Researcher: The site on this Fido domain-containing protein from Archaea is mostly helical, with oily side chains lying beside charged ones. How can a nanobody cover the first without stranding the second?
The target sequence is MLKKYGGWLGFERGIIVFKSILTEAKAAKGIYRKAAILLRGIGTRRIFKDGNHRTAQALTETFLEMNNMQMKIQDSKEIIKFIKGILHHDIDEIEEWLKHGTTKRSNESFS
The starting nanobody is QVQLQESGGGLVQPGGSLRLSCAASGTILSFLVMGWYRQAPGKERELVASILIGDVTMYAESVEGRFTISRDNVKNTLYLQMNSLKPEDTAMYYCRDRYRNSWGQGTQVTVSS

This is the structural model for those sequences.
Amino acid sequence: MLKKYGGWLGFERGIIVFKSILTEAKAAKGIYRKAAILLRGIGTRRIFKDGNHRTAQALTETFLEMNNMQMKIQDSKEIIKFIKGILHHDIDEIEEWLKHGTTKRSNESFS
Amino acid sequence: QVQLQESGGGLVQPGGSLRLSCAASGTILSFLVMGWYRQAPGKERELVASILIGDVTMYAESVEGRFTISRDNVKNTLYLQMNSLKPEDTAMYYCRDRYRNSWGQGTQVTVSS
């Protein structure tokens, strides 16, 4: 029985998933909101065998830069840390983090 | 390790064309987030064209319709076709692998009468 990791099927499937995330982003209004959809979509899906978080960073940075914008946080280690925990945030929080380097609800919880 | 080498720059008259090449070694470009940047004297480096996975392309407004980014996965080479060149396109042009944050050494494009 053949086991294949990161083969042809995985690559083509990754492209399909990426294009569906782009379709989602196109439907959103606002450059930072589109970027939030890209970051969460790429960061949470295993589009590629390795480097999904770094790919999410690179694609989102490139999209913002082409629109004359950038993430507030520039440090890659801090960005990757945020992406690894991205499912703890909704799109509004991710958008705020991209713009200002923090979420709208602050990093402190109220009980 | 990715190594990037640009070529194809030169002196050209306004309205002319050039094709820049960026040869990559150490990795396959088909999965990369690649872009062409330029830097004119006294100005900040700017992204002018990008190609993403699945061959999705984006262009700066200043070059849209005149520049075309593409790649050849067999030759592992990124291209920038530049048409209808203007003096304001004069700059050092760099290719970049955003995934690895690697830059080429640059190739000069000069558009002058």
């Amino acid at each position: 029985m053949l086991k294949k990791y990161g083969g042809w099927l995985g690559f083509e499937r990754g492209i399909i998933v990426f294009k569906s995330i782009l379709t989602e982003a196109k439907a959103a209004k606002g450059i930072y909101r589109k970027a939030a959809i890209l970051l969460r979509g790429i960061g949470t899906r295993r589009i590629f065998k390795d480097g999904n978080h770094r790919t999410a960073q690179a694609l989102t940075e490139t999209f913002l830069e082409m629109n004359n914008m950038q993430m507030k946080i520039q440090d890659s280690k801090e960005i990757i840390k945020f992406i690894k925990g991205i499912l703890h945030h909704d799109i509004d929080e991710i958008e705020e983090w991209l713009k200002h380097g923090t979420t709208k609800r602050s990093n402190e919880s109220f009980s | 390790q990715v190594q990037l080498q640009e070529s194809g720059g030169g002196l050209v008259q306004p309205g002319g064309s050039l094709r820049l090449s960026c040869a990559a070694s150490g990795t396959i470009l088909s999965f990369l987030v690649m872009g062409w940047y330029r830097q004119a004297p006294g100005k900040e480096r700017e992204l002018v064209a990008s190609i993403l996975i699945g061959d999705v392309t984006m262009y700066a407004e200043s070059v849209e319709g005149r520049f075309t980014i593409s790649r050849d996965n067999v030759k592992n080479t990124l291209y920038l076709q530049m048409n209808s060149l203007k003096p304001e396109d004069t700059a050092m042009y760099y290719c970049r692998d955003r995934y690895r944050n690697s830059w080429g050494q640059g190739t000069q494009v000069t558009v002058s009468s």

Modeller: All structures and binding effects here are computed, not measured. Numbering is sequential along each chain. Initially, the binder's CDR2 covers the target's Phe18, Leu22, Phe48 and Leu59, while CDR3 lies against a helix bearing Arg54, Glu61 and Glu65. This is our working design.

Researcher: What do R98F and Y99F do in CDR3?

Modeller: The variant underperforms badly in silico. The binder's Arg98 forms salt bridges with the target's Glu61 and Glu65, and Tyr99 rests on the target's Arg54 and Thr55. Phenylalanine cannot pair with an acid, a plausible cost, but no reliable pose emerges to inspect.

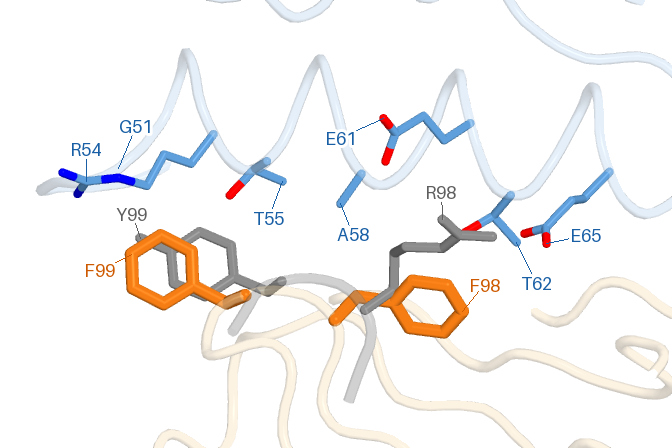
R98F and Y99F near the target's Arg54, Glu61 and Glu65, with old side chains gray, new ones orange and target residues blue. Only one of the repeated predictions is pictured each time, with dashes for its possible hydrogen bonds; the discussion ignores those that don't recur across predictions.

Researcher: And R98F with S30D and G54A?

Modeller: Predicted affinity falls. In CDR1, Asp30 only grazes the target, while Ala54 in CDR2 settles against the target's Ile15. Phe98 lies on the target's Ala58 and Thr62, but the salt bridges are gone, and the added packing probably cannot replace them.

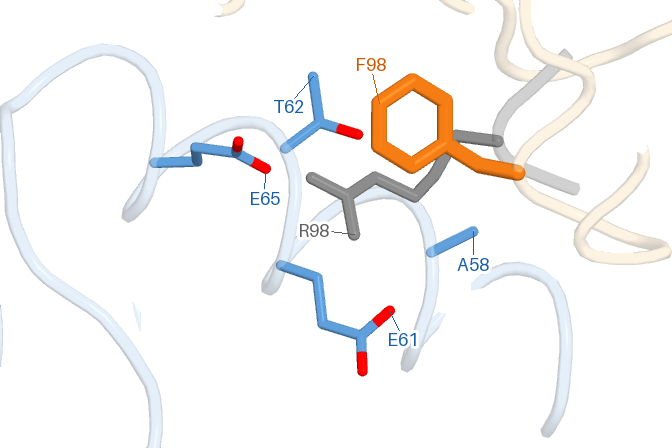
R98F beside the target's Ala58, Glu61, Thr62 and Glu65.

Researcher: What about S50T with Y99F?

Modeller: That pair is expected to hurt. Thr50 in CDR2 presses more closely on the target's Thr62 and Met66, while the binder's Met58 loses Thr62, perhaps through crowding. Phe99 keeps tyrosine's packing and adds a backbone hydrogen bond to the target's Arg54, so its contacts don't explain the decline.

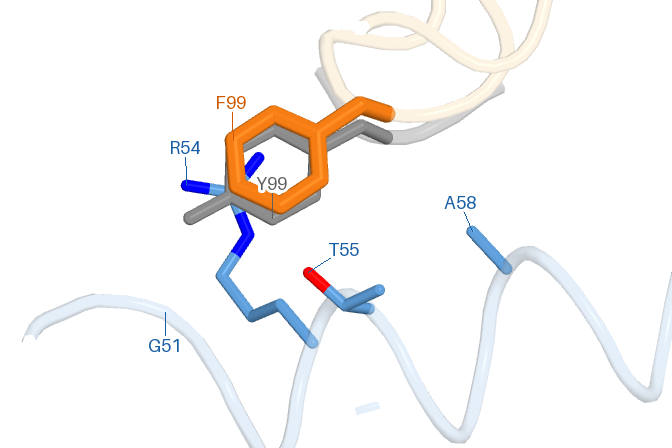
Y99F beside the target's Arg54, Thr55 and Ala58.

Researcher: How do I53R and V56Y fare in CDR2?

Modeller: They are predicted to diminish binding sharply. Tyr56 keeps valine's partners, the target's Phe18 and Leu22. Arg53 hydrogen-bonds to the backbone of the target's Asp50 but gives up Phe18, and the binder's Val33 loses the target's Leu59 and Thr62. A charge may sit poorly in so oily a spot.

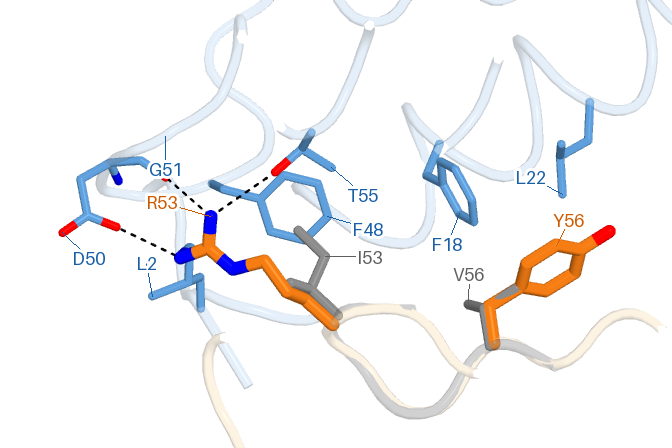
I53R and V56Y near the target's Phe18, Leu22, Phe48 and Asp50, with the old binder overlaid on the new pose.

Researcher: Suppose the arginine moves along by one, with R98V and Y99R?

Modeller: Predicted affinity falls steeply, and the variant has no dependable pose. Net charge is unchanged, so placement may matter: position 98 faces the target's glutamates, whereas 99 faces its Arg54, a like charge.

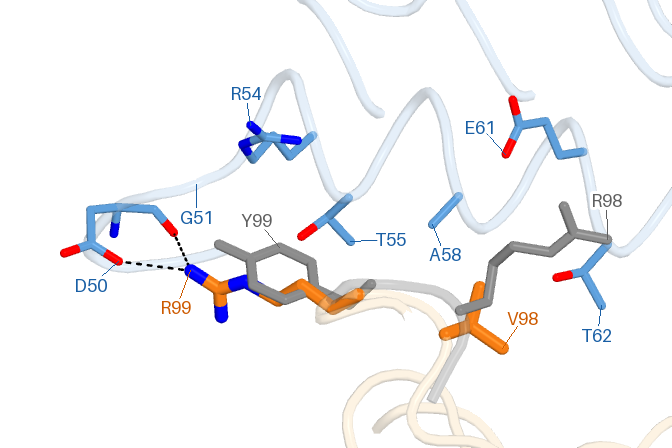
R98V and Y99R near the target's Arg54, Thr55 and Glu61.

Researcher: What happens with V33M and I53M?

Modeller: This is expected to hurt considerably. Met53 retains the target's Phe18 and Phe48, but Met33 in CDR1 trades the target's Leu59 and Thr62 for Thr55. The binder shifts, and its framework Tyr37 stops packing against the target's Glu65. Position 33 may lack room for a long chain.

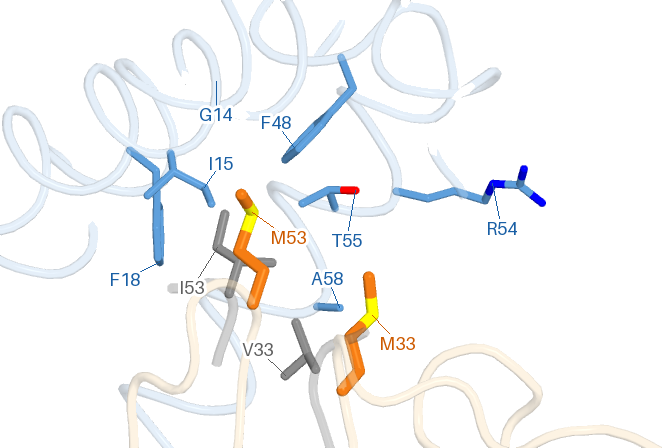
V33M and I53M near the target's Phe18, Phe48, Thr55 and Ala58.

Researcher: And two acids, F31D and Y99E?

Modeller: The variant underperforms in silico. Phe31 in CDR1 lies against the target's Phe11, whereas Asp31 merely brushes its Lys4 and Tyr5. Glu99 hardly reaches the target's Arg54 and forms no salt bridge. Ring packing seems to be surrendered for charges without firm partners.

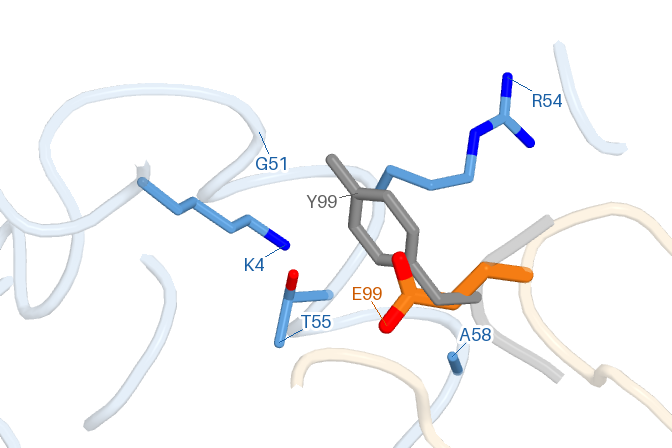
Y99E near the target's Arg54, Thr55 and Ala58.

Researcher: What about F31W and Y99R at the same positions?

Modeller: Predicted affinity falls. Despite its larger ring, Trp31 loses the target's Phe11 and finds no lasting replacement. Arg99 only skims the surface around the target's Asp50, Arg54 and Thr55. Either loss of packing could be responsible.

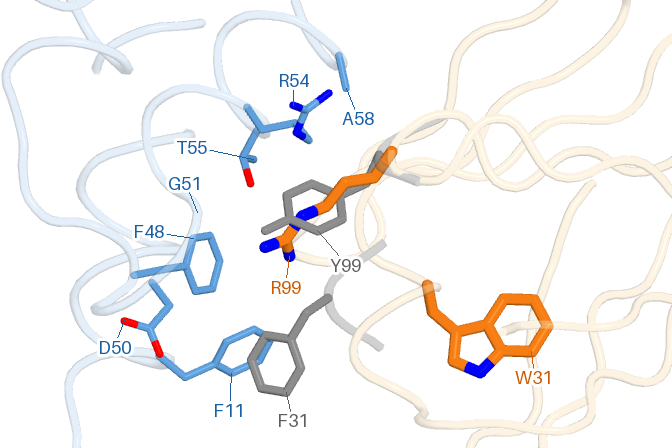
F31W and Y99R near the target's Phe11, Asp50, Arg54 and Thr55.

Researcher: What do L29G and S30L do in CDR1?

Modeller: They are predicted to boost binding, and both enter the working design. Neither old residue touches the target consistently, nor does Gly29, but Leu30 now lies against the target's Tyr5. That nonpolar contact may help, as may glycine's freedom to reshape the loop.

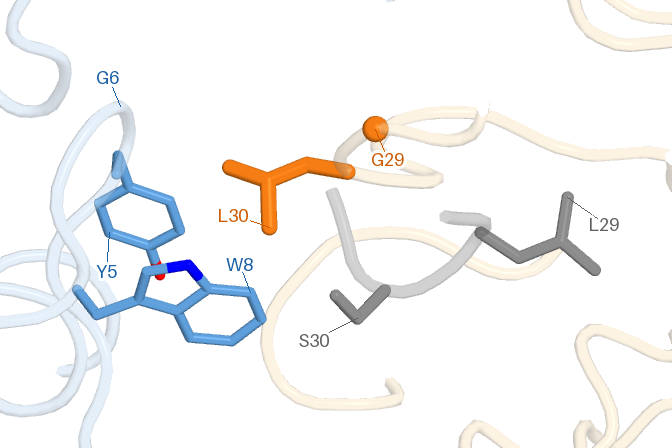
L29G and S30L near the target's Tyr5, Gly6 and Trp8, with the old binder overlaid on the new pose.

Researcher: How about F31L, L52N and V56W?

Modeller: This variant outperforms the working design in silico and replaces it. Position 31 is by now away from the target with either side chain. Asn52 keeps the target's Leu59 but releases Phe18, while Trp56 spans Phe18, Leu22 and Leu59. The broad indole probably covers this hydrophobic patch better than valine, though its share isn't isolated.

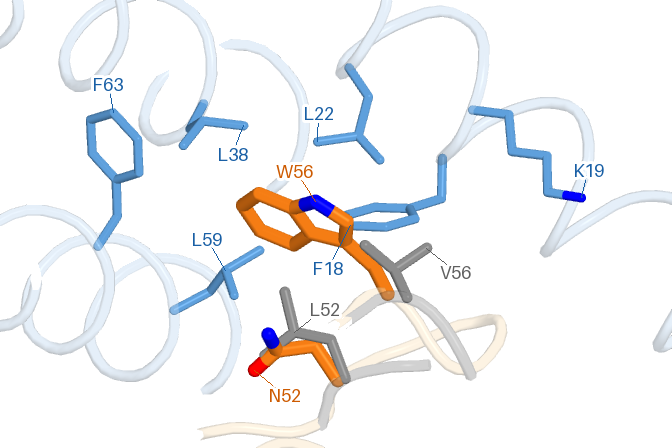
L52N and V56W among the target's Phe18, Leu22 and Leu59.

Researcher: From there, what about L30N and W56I?

Modeller: Predicted affinity falls a long way. Leu30, which now rests on the target's Phe48, gives way to an asparagine with no stable contact. Ile56 touches the target's Phe18 and Lys19 but misses Leu22 and Leu59. Both substitutions likely leave oily surface uncovered.

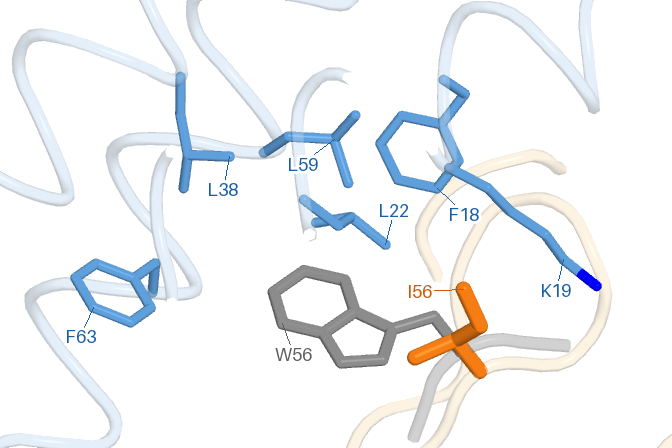
W56I near the target's Phe18, Lys19, Leu22 and Leu59.

Researcher: And L32F, V33T and Y99K?

Modeller: Together they are expected to hurt severely. The binder's Leu32 sits on the target's Phe48, Val33 on Ala58, Leu59 and Thr62, and Tyr99 beside Arg54. Extra bulk, a hydroxyl or a like charge could disturb those respective fits, but without a trustworthy pose the cause stays open.

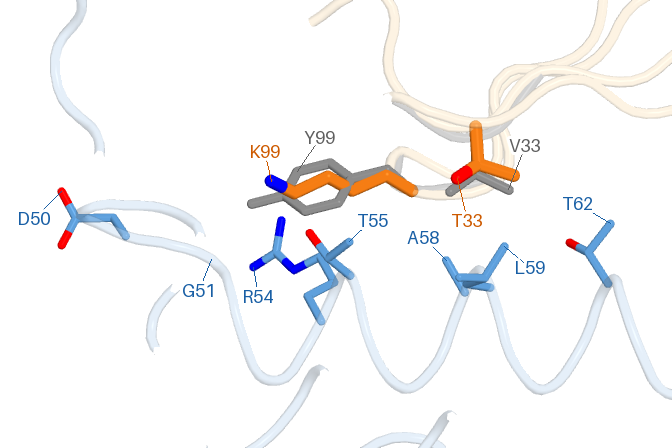
V33T and Y99K near the target's Arg54, Ala58, Leu59 and Thr62, with the variant overlaid on the earlier design's pose.

Researcher: What comes of L32R with Y99Q?

Modeller: Predicted affinity holds about level, so the working design stays. Arg32 keeps leucine's contact with the target's Phe48, adds a salt bridge to Asp50 and hydrogen-bonds to Thr55 and Asp50's backbone. Gln99 retains the target's Arg54 but drops Gly51 and Thr55. The gains and losses may cancel, and polar groups also pay for shedding water.

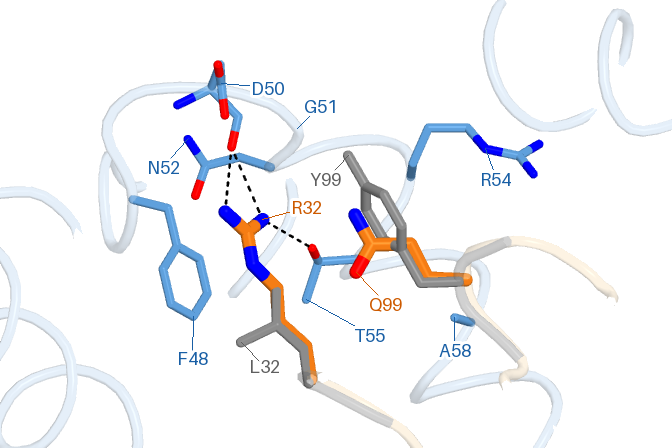
L32R and Y99Q near the target's Phe48, Asp50, Arg54 and Thr55.

Researcher: Suppose N52L and W56V restore the original residues, alongside R98I?

Modeller: The variant underperforms heavily in silico. Leu52 regains the target's Phe18, but Val56 cannot reach Leu59. Ile98 makes a backbone hydrogen bond to the target's Arg54 in place of the salt bridges, and the binder's Leu30, Val33 and Tyr99 each lose some packing. Losing both indole and charge probably contributes.

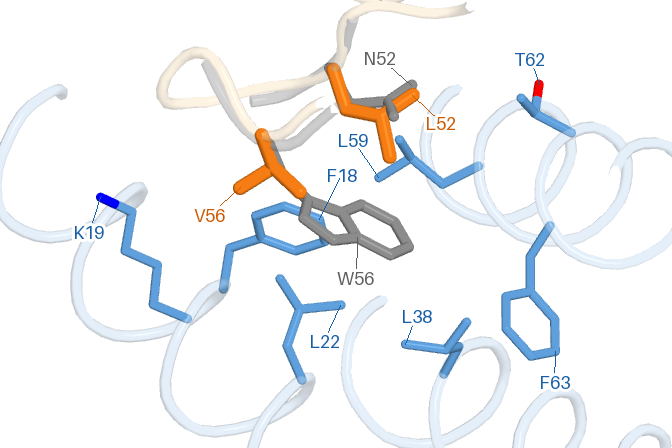
N52L and W56V near the target's Phe18, Leu22 and Leu59.

Researcher: What do I53W and Y99V do?

Modeller: Predicted affinity rises, and both join the working design. Trp53 keeps isoleucine's contacts with the target's Phe18, Phe48 and Thr55, extends to Ile42 and Leu59, and hydrogen-bonds to the backbone of Gly14. Val99 touches only the target's Thr55.

Nearby, the binder's Asn52 picks up the target's Phe18, Trp56 gains Leu38, and Leu30 moves from Phe48 to Phe11. The binder's Val33 loses the target's Thr62, and Arg98 leaves Glu61 but holds Glu65. I infer that the indole fills a hydrophobic recess, though valine may contribute too.

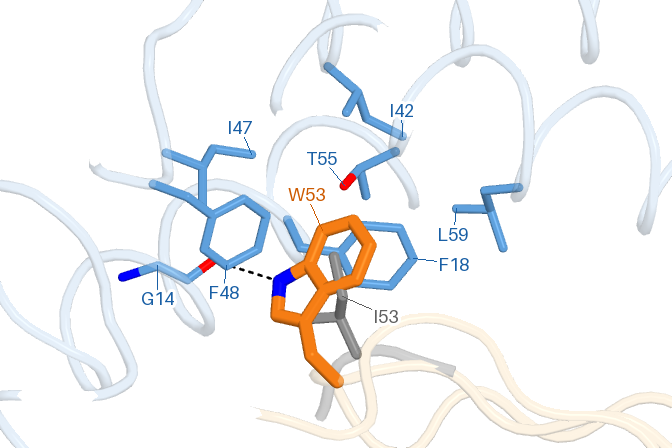
I53W among the target's Gly14, Phe18, Ile42, Phe48 and Leu59.

Researcher: How do G29M, L32V and R98Y fare?

Modeller: They are predicted to diminish binding greatly, and no convincing pose results. Gly29 only grazes the target's Tyr5, while Leu32 covers its Phe48, which a shorter valine might miss. Tyrosine cannot reproduce Arg98's salt bridge to the target's Glu65, a plausible cost given the other replacements there.

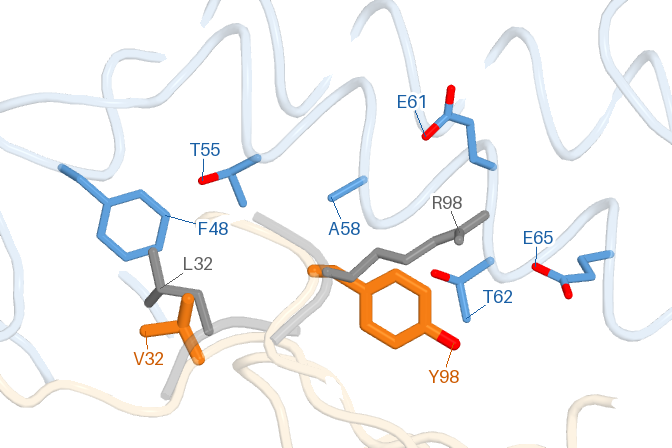
L32V and R98Y near the target's Phe48, Thr62 and Glu65, with the variant overlaid on the earlier design's pose.

Researcher: What about I28E and L30P in CDR1?

Modeller: They are expected neither to help nor to hurt, and aren't kept. Position 28 stays clear of the target either way. Pro30 keeps the target's Phe11 but loses Tyr5, while the binder's Trp53 gains Phe11, possibly compensating.

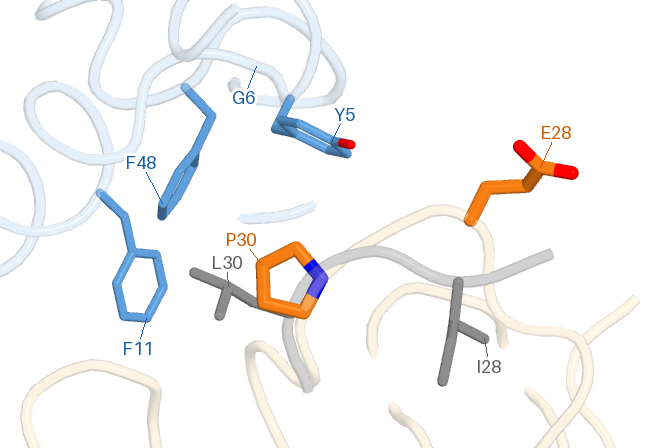
I28E and L30P near the target's Tyr5, Phe11 and Phe48.

Researcher: And I28E with L30R?

Modeller: Predicted affinity is essentially unchanged, and the working design stands. Glu28 again makes no lasting contact. Arg30 lies against the target's Phe11, perhaps using its hydrocarbon stem. Leucine's contact with the target's Tyr5 therefore looks dispensable.

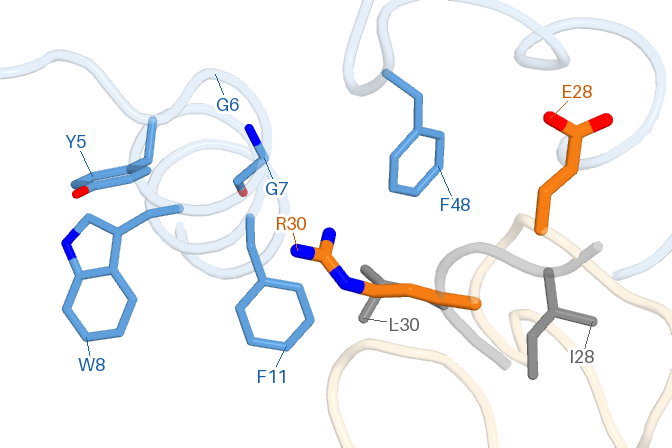
I28E and L30R near the target's Tyr5, Trp8 and Phe11.

Researcher: Which design comes out best overall?

Modeller: The one carrying L29G, S30L, F31L, L52N, I53W, V56W and Y99V. It far outperforms the start in silico, and its interface is predicted with confidence.
Its sequence is QVQLQESGGGLVQPGGSLRLSCAASGTIGLLLVMGWYRQAPGKERELVASINWGDWTMYAESVEGRFTISRDNVKNTLYLQMNSLKPEDTAMYYCRDRVRNSWGQGTQVTVSS

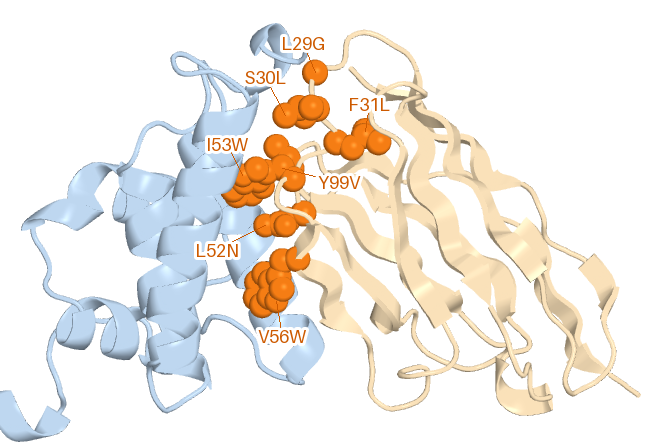
The whole final complex, with the target pale blue, the binder pale orange and side chains that differ from the start as orange spheres.

Researcher: So what does this target want from a binder?

Modeller: The predictions favor broad aromatic cover in CDR2 beside a well-placed positive charge in CDR3, though substitutions always come in groups, so individual credit is inferred. The binder's Trp53 and Trp56, with Asn52 nearby, cover the target's hydrophobic patch around Phe18 and Leu59. The binder's Arg98 pairs with the target's Glu65, which framework Tyr37 also hydrogen-bonds. Binder residues Leu47 and Met58 cover the target's Met66, and compact Val33 fits against its Ala58 and Leu59.

The edges look more tolerant. Binder position 30 accepts leucine, proline or arginine against the target's Phe11, position 32 accepts leucine or arginine against Phe48, and position 99 can be as small as valine.

The predictions argue against replacing Arg98, shrinking Trp56, putting a charge at 53 or 99, or making 33 longer or polar. They favor shapes that cover the oily surface while keeping the salt bridge to the target's Glu65.